# Reading a nanobody interface with a RelE/ParE family toxin

The target is a bacterial type II toxin-antitoxin system RelE/ParE family toxin: MPSKKVGLHEAAFAEAQAAYDWYATRNPAAAAAFIDELDHAIEQIGMFPDTGPSHLSGTRRYVMRRFPFTVIYRERERTIEIVAVAHARRRPGYWKERLKH

The starting binder is a 116-residue nanobody: EVQLVESGGGLVQAGGSLGLSCSASGLIFNPYEMGWYRQAPGKQREFVARISLFGNKNYADTVKGRFTISRDNAKNTVYLQMNSLKPEDTAVYYCSSPAGADDDYWGQGTLVTVSS

Predicted starting complex, target first:
Amino acid sequence: MPSKKVGLHEAAFAEAQAAYDWYATRNPAAAAAFIDELDHAIEQIGMFPDTGPSHLSGTRRYVMRRFPFTVIYRERERTIEIVAVAHARRRPGYWKERLKH
Amino acid sequence: EVQLVESGGGLVQAGGSLGLSCSASGLIFNPYEMGWYRQAPGKQREFVARISLFGNKNYADTVKGRFTISRDNAKNTVYLQMNSLKPEDTAVYYCSSPAGADDDYWGQGTLVTVSS
């Protein structure tokens, strides 16, 4: 099946950048690993968008294996939108306002 | 609407260099991946290079070490620096952005001609 193109909501990109910056100041190898796993997650989401478990408000999730983050996404007409790169300690659904067009 | 505009193509001597750019406008969110493809006369369109939002890069084997992709996320612009150009690099170069979900959503292309 052809993979769908993936884009990040501005706030989701900011969350990923903040996580990367946090790791980079403490352990550059962990920062690199975080980005590599995030890239992998996004590739899997683009190739197999329907395989992620259903989540709040019509979204799906991809739980990162080595890092305490979950990628929250939804399918749009032509693309897949990453709505959040959510740290495990954040309130469930804190990103719901991002679903407004 | 999303628009992709390639520029920088032209005629260059073998061994020379050329820089391409692609500006994307009308985006509603940050595209994760942007890339370059090319199509030579009578051949199928082929992958050249891609870059993720976080700077991870991939290249076709035929251009590794000669071409460099880069990206300015603030401007939604992707660049392709082509060095040590060969006649076989002659092609129309196309930019790709995930604002179009299908491979059918491309820029109009910019022609690169490498003469011997």

The site combines a target strand carrying V6, G7 and L8 with helices carrying F13, A16, I35, L38 and I42. Charged target residues, including K5, D39 and R78, accompany this largely hydrophobic surface. All three binder loops, CDR1 to CDR3, reach the site.

Numbering is sequential along each chain and follows no antibody scheme. Every change is made in the binder, on the best design so far. All structures and binding outcomes here are computed predictions, not observations.

## 1. Y32L/S52L

Binder Y32, in CDR1, lies against target V6, L8, D39 and I42, hydrogen-bonds to D39 and pairs backbones with V6. Binder S52 grazes target D39. Say we make both leucine: is a gain, a loss or no real change in binding predicted?

Result: A loss. The candidate cannot be placed reliably on the target. Leucine offers target D39 no hydroxyl, which may matter at either position.

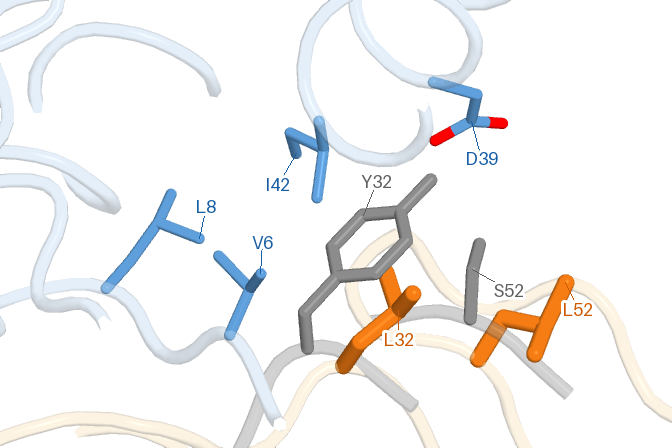
Y32L/S52L, with old side chains in gray, new ones in orange and target V6, L8, D39 and I42 in blue. Throughout, dashed lines are the polar contacts of just the one model drawn; the description keeps to bonds found in a majority of the models.

## 2. Y32F/F54L

Y32F removes the hydroxyl facing target D39. F54L replaces a CDR2 ring nestled among target L8, F13, A16, I35 and L38. Which is expected to bind more tightly, this candidate or the starting design?

Result: The starting design. The new contacts are uncertain, but a missing hydrogen bond or poorer hydrophobic filling could be responsible.

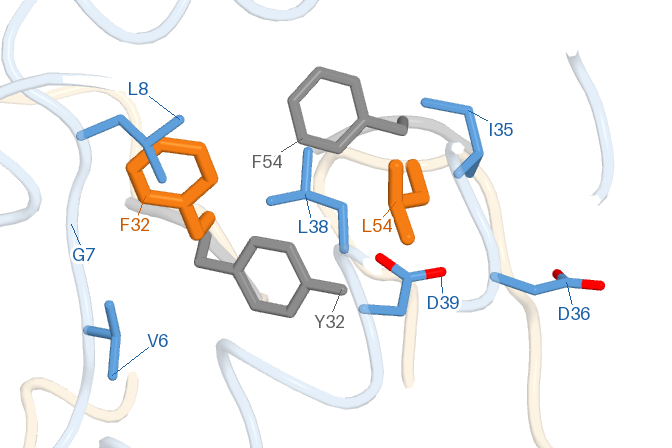
Y32F/F54L laid onto the earlier design's pose, near target V6, L8, I35, L38 and D39.

## 3. F54Y/S96G

F54Y adds a hydroxyl to the ring in that hydrophobic patch. S96G alters a CDR3 residue with no lasting target contact. Is the pair harmful or helpful?

Result: Harmful, by prediction, with no dependable bound arrangement. Burying a hydroxyl may be costly, or glycine may loosen the base of the loop.

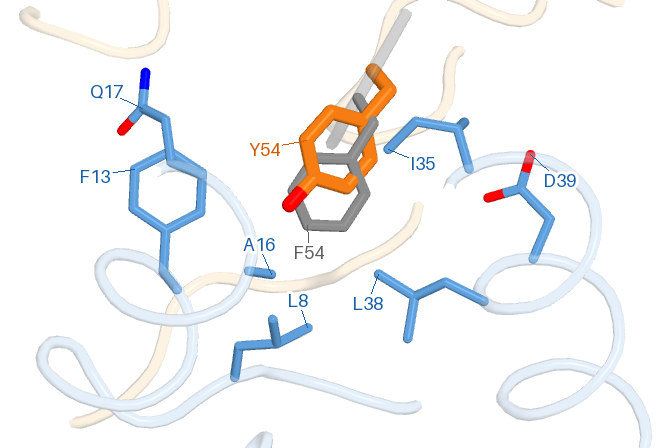
F54Y among target L8, F13, A16, I35 and L38.

## 4. I28V/Y32R

Binder I28 has no steady partner, while Y32 meets target V6, L8, D39 and I42. Say we introduce valine and arginine, respectively: gain, loss or no real change?

Result: A predicted loss, and the pose is unresolved. Arginine could in principle pair with target D39, but probably replaces a ring poorly against the hydrophobic neighbors.

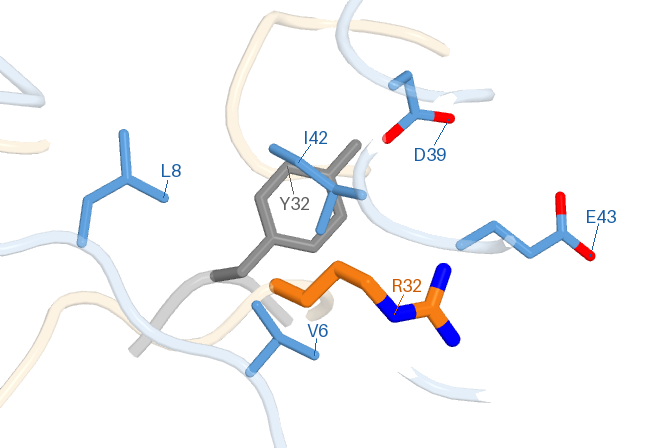
Y32R beside target V6, L8, D39, I42 and E43.

## 5. N30E/Y32R

Binder N30, which hydrogen-bonds to the backbone of target L8, becomes glutamate. Arginine again replaces the tyrosine by target D39. Does the candidate or the best design so far have tighter predicted binding?

Result: The best design so far does. No trustworthy contacts emerge, though two new charges may suit the surroundings of target L8 poorly.

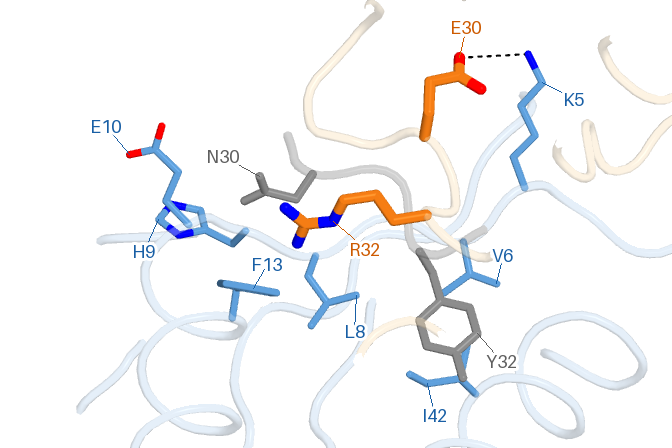
N30E/Y32R near target V6, L8, E10, F13 and I42.

## 6. Y32G/A101R

Y32G deletes the side chain lying on target V6, L8, D39 and I42. A101R enlarges a CDR3 residue resting on target R78. Does this help or harm?

Result: It harms predicted binding, leaving the placement in doubt. Lost packing and repulsion between arginines are both plausible causes.

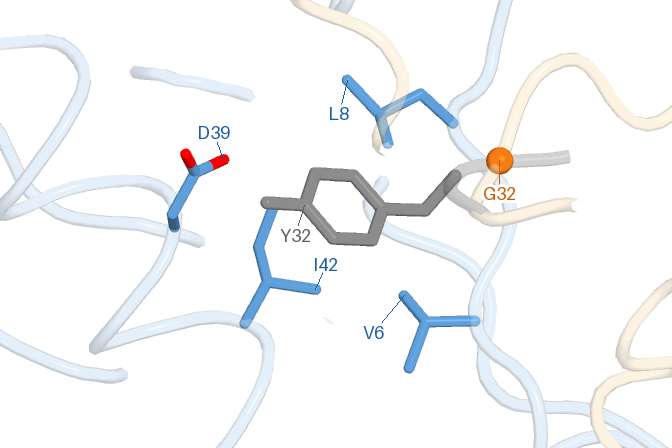
Y32G laid onto the earlier design's pose, with target V6, L8, D39 and I42.

## 7. Y32V/L53Y

Binder Y32 spans target V6 and D39, and binder L53 touches target L8 and F13. Suppose we shrink the first to valine and enlarge the second to tyrosine: does predicted binding rise, fall or hold?

Result: It falls. Without a settled pose, we can only infer that valine leaves a gap or the new tyrosine crowds its neighbors.

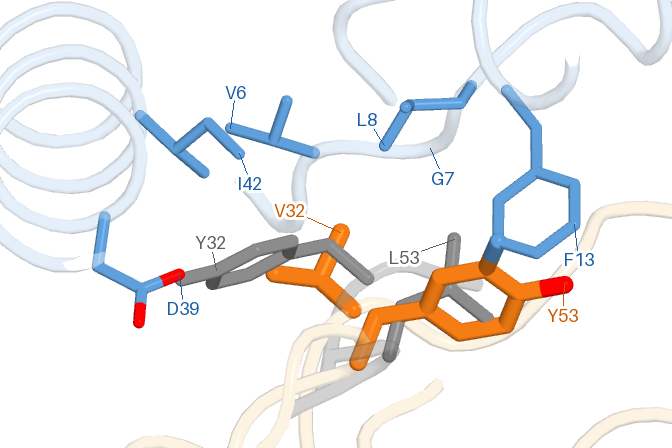
Y32V/L53Y near target V6, L8, F13, D39 and I42.

## 8. P31G/Y32L

Glycine replaces binder P31, which brushes target V6 and G7, and leucine replaces the tyrosine bonded to target D39. Which has the stronger modelled binding, this candidate or the starting design?

Result: The starting design. The candidate's contacts are unclear. Losing proline may make CDR1 floppier, on top of any cost of losing the ring.

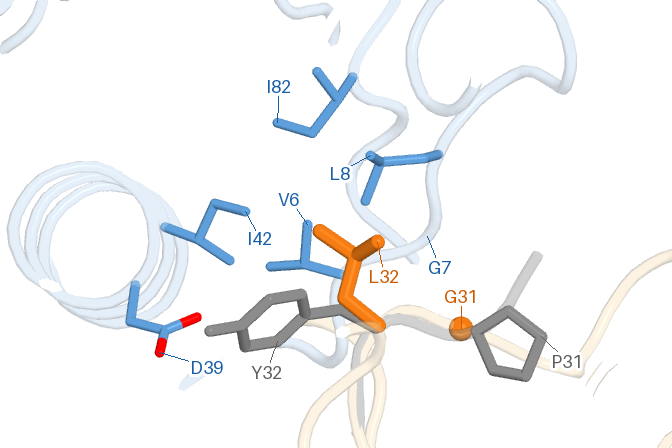
P31G/Y32L laid onto the earlier design's pose, beside target V6, G7, L8, D39 and I42.

## 9. I28L/Y32L

Both binder I28, without a regular contact, and Y32, against target V6, L8, D39 and I42, become leucine. Harmful or helpful?

Result: Harmful, as computed, and no convincing pose appears. Since I28L is conservative, suspicion falls on Y32L, although it is not tested alone.

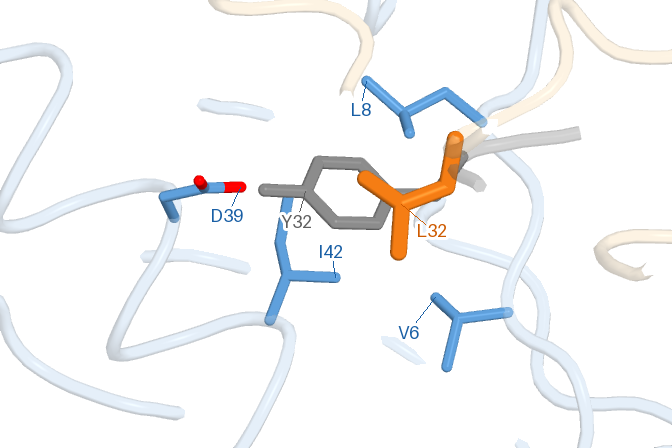
Y32L with target V6, L8, D39 and I42.

## 10. F54V/Y105F

Binder F54 sits in the patch around target F13 and I35, while binder Y105 has no persistent contact. Say we substitute valine and phenylalanine, respectively: gain, loss or no real change?

Result: A predicted loss, with uncertain geometry. Valine may be too short to fill the patch.

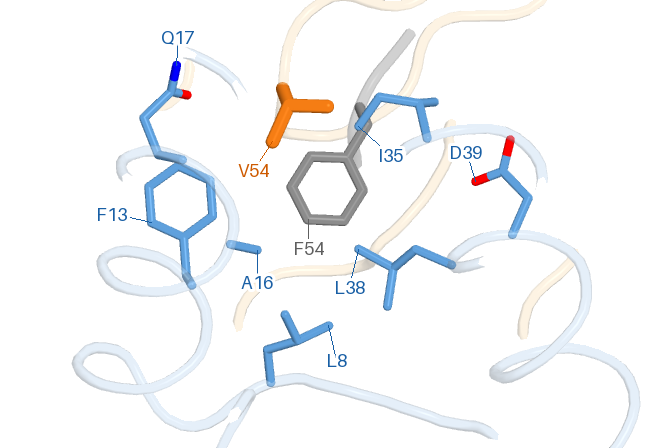
F54V among target L8, F13, A16, I35 and L38.

## 11. N30T/Y32K

Binder N30 and Y32 pair backbones with target L8 and V6. With threonine and lysine in their places, is the candidate or the best design so far expected to bind more tightly?

Result: The best design so far, still the starting sequence. The new pose is unreliable. Both replacements can form backbone bonds, so the side chains are the likelier problem.

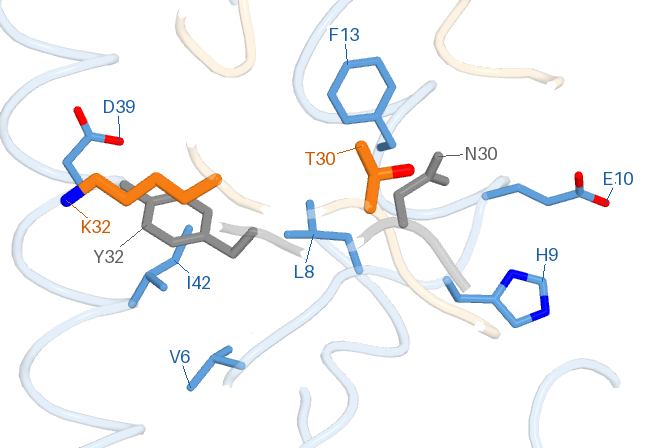
N30T/Y32K near target V6, L8, E10, F13 and D39.

## 12. N56R/P98A

Binder N56, in CDR2, hydrogen-bonds to target D39, and binder P98, in CDR3, leans on target K5. Are arginine and alanine here harmful or helpful?

Result: Helpful, by prediction, and both carry forward. Binder R56 forms a salt bridge with target D39, and binder A98 keeps the contact with target K5. Binder F29 loses its contact with target T79. The charge pairing probably drives the gain, but the two changes are not separated.

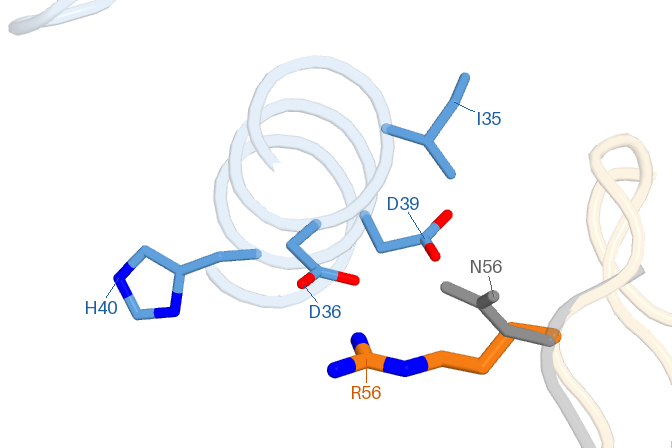
N56R beside target I35, D36, D39 and H40.

## 13. F29Q/N30L

In CDR1, F29 now rests on target G7 and E81, while binder N30 bonds to the backbone of target L8. Say we install glutamine and leucine, respectively: gain, loss or no real change?

Result: A predicted gain, and both are kept. Binder Q29 retains the packing and adds a hydrogen bond to target T79. Binder L30 gives up a side-chain hydrogen bond, preserves the backbone pairing and lies against target E10 and F13. Binder S52 also gains a hydrogen bond to target D39. Each new side chain may better match its surroundings, polar at 29 and more hydrophobic at 30.

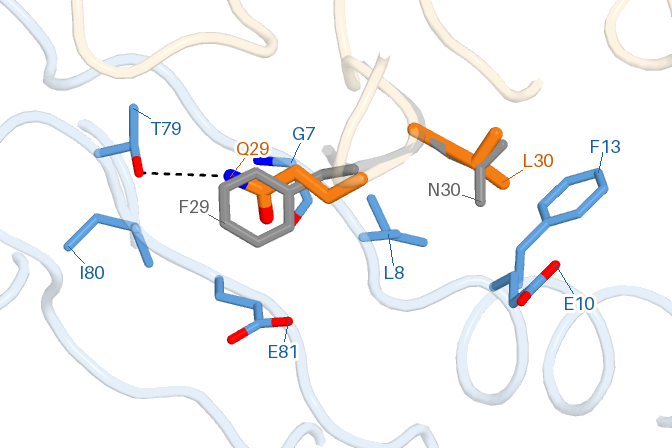
F29Q/N30L with target G7, L8, E10, F13, T79 and E81.

## 14. P31R/D104K

Binder P31 lightly touches target V6 and G7, and binder D104 just reaches target K5. Both become positively charged. Which has tighter predicted binding, this candidate or the best design so far?

Result: The best design so far, by a wide margin. No credible pose explains why. CDR1 may need proline's rigidity, or the new lysine may repel target K5.

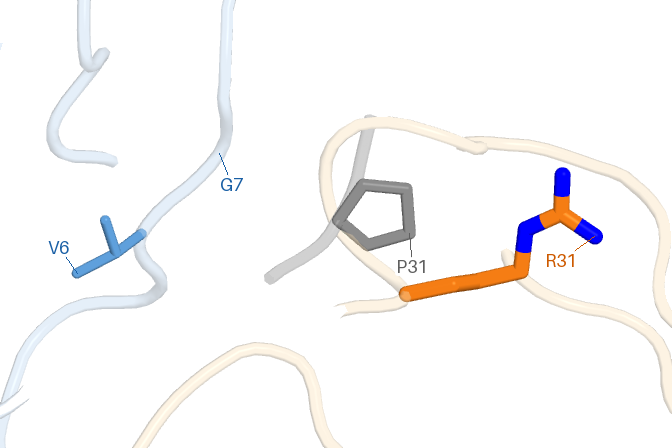
P31R next to target V6 and G7.

## 15. L30G/Y32R

L30G removes the side chain on target E10 and F13. Y32R replaces the ring that bonds to target D39 and covers V6, L8 and I42. Is this harmful or helpful?

Result: Very harmful, in the prediction. The binding arrangement is undetermined, but CDR1 plausibly loses two packing surfaces at once.

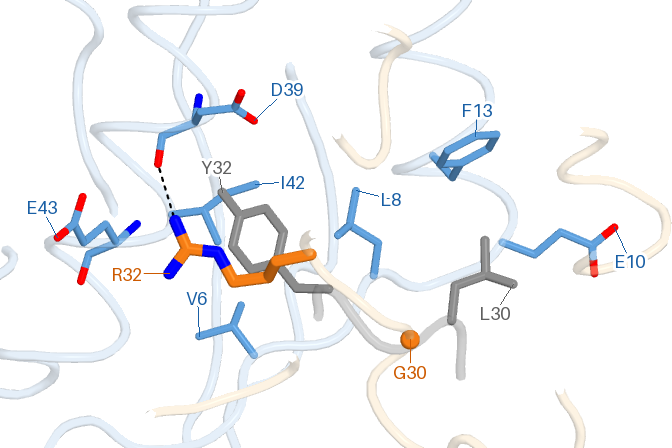
L30G/Y32R near target V6, L8, E10, F13, D39 and I42.

## 16. A99G/A101G

In CDR3, A99 has no stable target contact and A101 skims target R78 and T79. Suppose both become glycine: does predicted binding rise, fall or hold?

Result: It rises, and both changes stay. Binder G99 brushes target K5, V6, G7 and T79, and binder G101 grazes target T79. Binder D104 now settles against target K5. These mostly faint contacts explain little, though glycine may let the loop adopt a better-fitting shape.

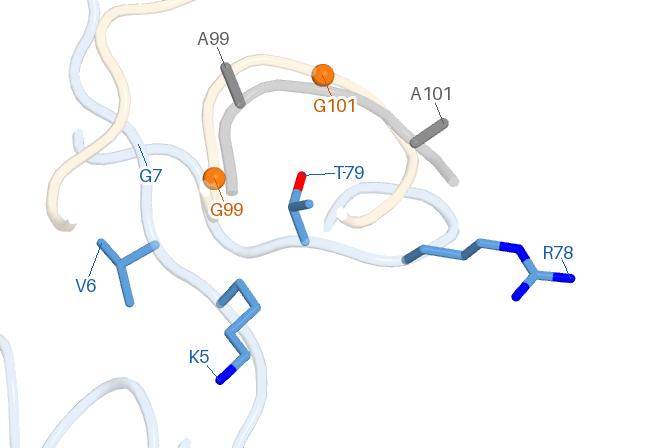
A99G/A101G with target K5, V6, G7, R78 and T79.

## 17. D102E/D103Y

Both CDR3 aspartates make glancing contact with target R78, and binder D102 also with target T79. With glutamate and tyrosine instead, is the candidate or the best design so far predicted to bind more tightly?

Result: The candidate, so both changes are kept. Binder E102 and Y103 both press against target R78. Glutamate's extra reach and tyrosine's flat ring may each suit arginine, but their shares are unknown.

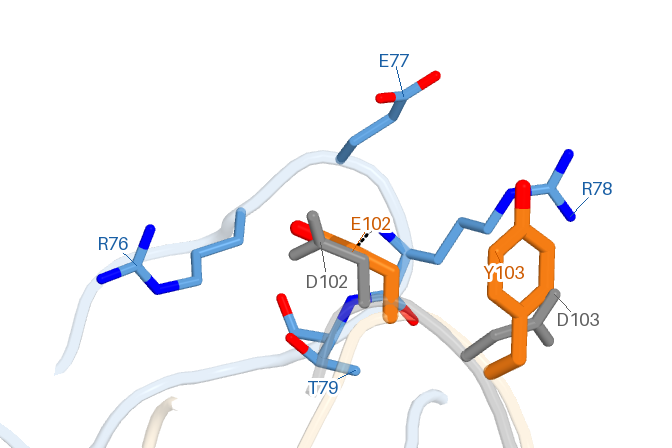
D102E/D103Y beside target R76, E77, R78 and T79.

## What this target wants from a binder

The best design overall carries F29Q/N30L/N56R/P98A/A99G/A101G/D102E/D103Y: EVQLVESGGGLVQAGGSLGLSCSASGLIQLPYEMGWYRQAPGKQREFVARISLFGRKNYADTVKGRFTISRDNAKNTVYLQMNSLKPEDTAVYYCSSAGGGEYDYWGQGTLVTVSS

Its predicted binding is far better than the starting design's, and its interface is modelled with confidence.

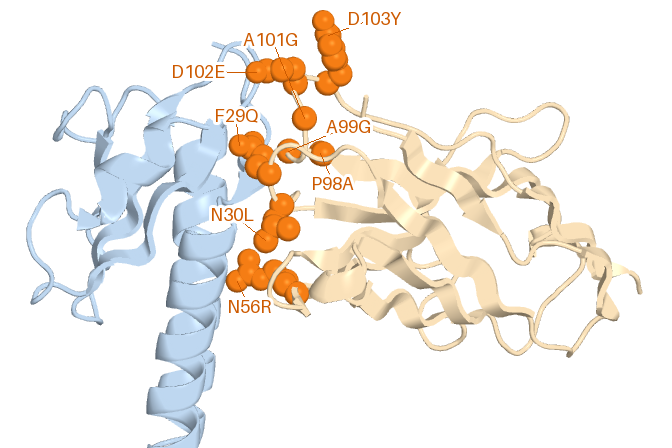
The final complex, with the target pale blue, the binder pale orange and side chains that differ from the start as orange spheres.

The predictions favor an aromatic core in the binder. Y32 combines hydrophobic packing with a hydrogen bond to target D39, while binder F54, alongside L53, covers the patch around target L8 and F13. Binder positions 30 and 32 pair backbones with the target strand.

Around that core, they favor polar Q29 for hydrogen bonds to target R76, T79 and the I80 backbone, and hydrophobic L30 against target F13. Positive R56 suits the target's acidic helix face, forming salt bridges to D39 and E43 in the final model. In CDR3, they favor small residues at 98, 99 and 101, with E102 and Y103 against target R78 and binder D104 against target K5.

They argue against replacing binder Y32 or F54, and most strongly against P31R/D104K and L30G/Y32R. Because every change comes paired with another, advice about any single position remains an inference.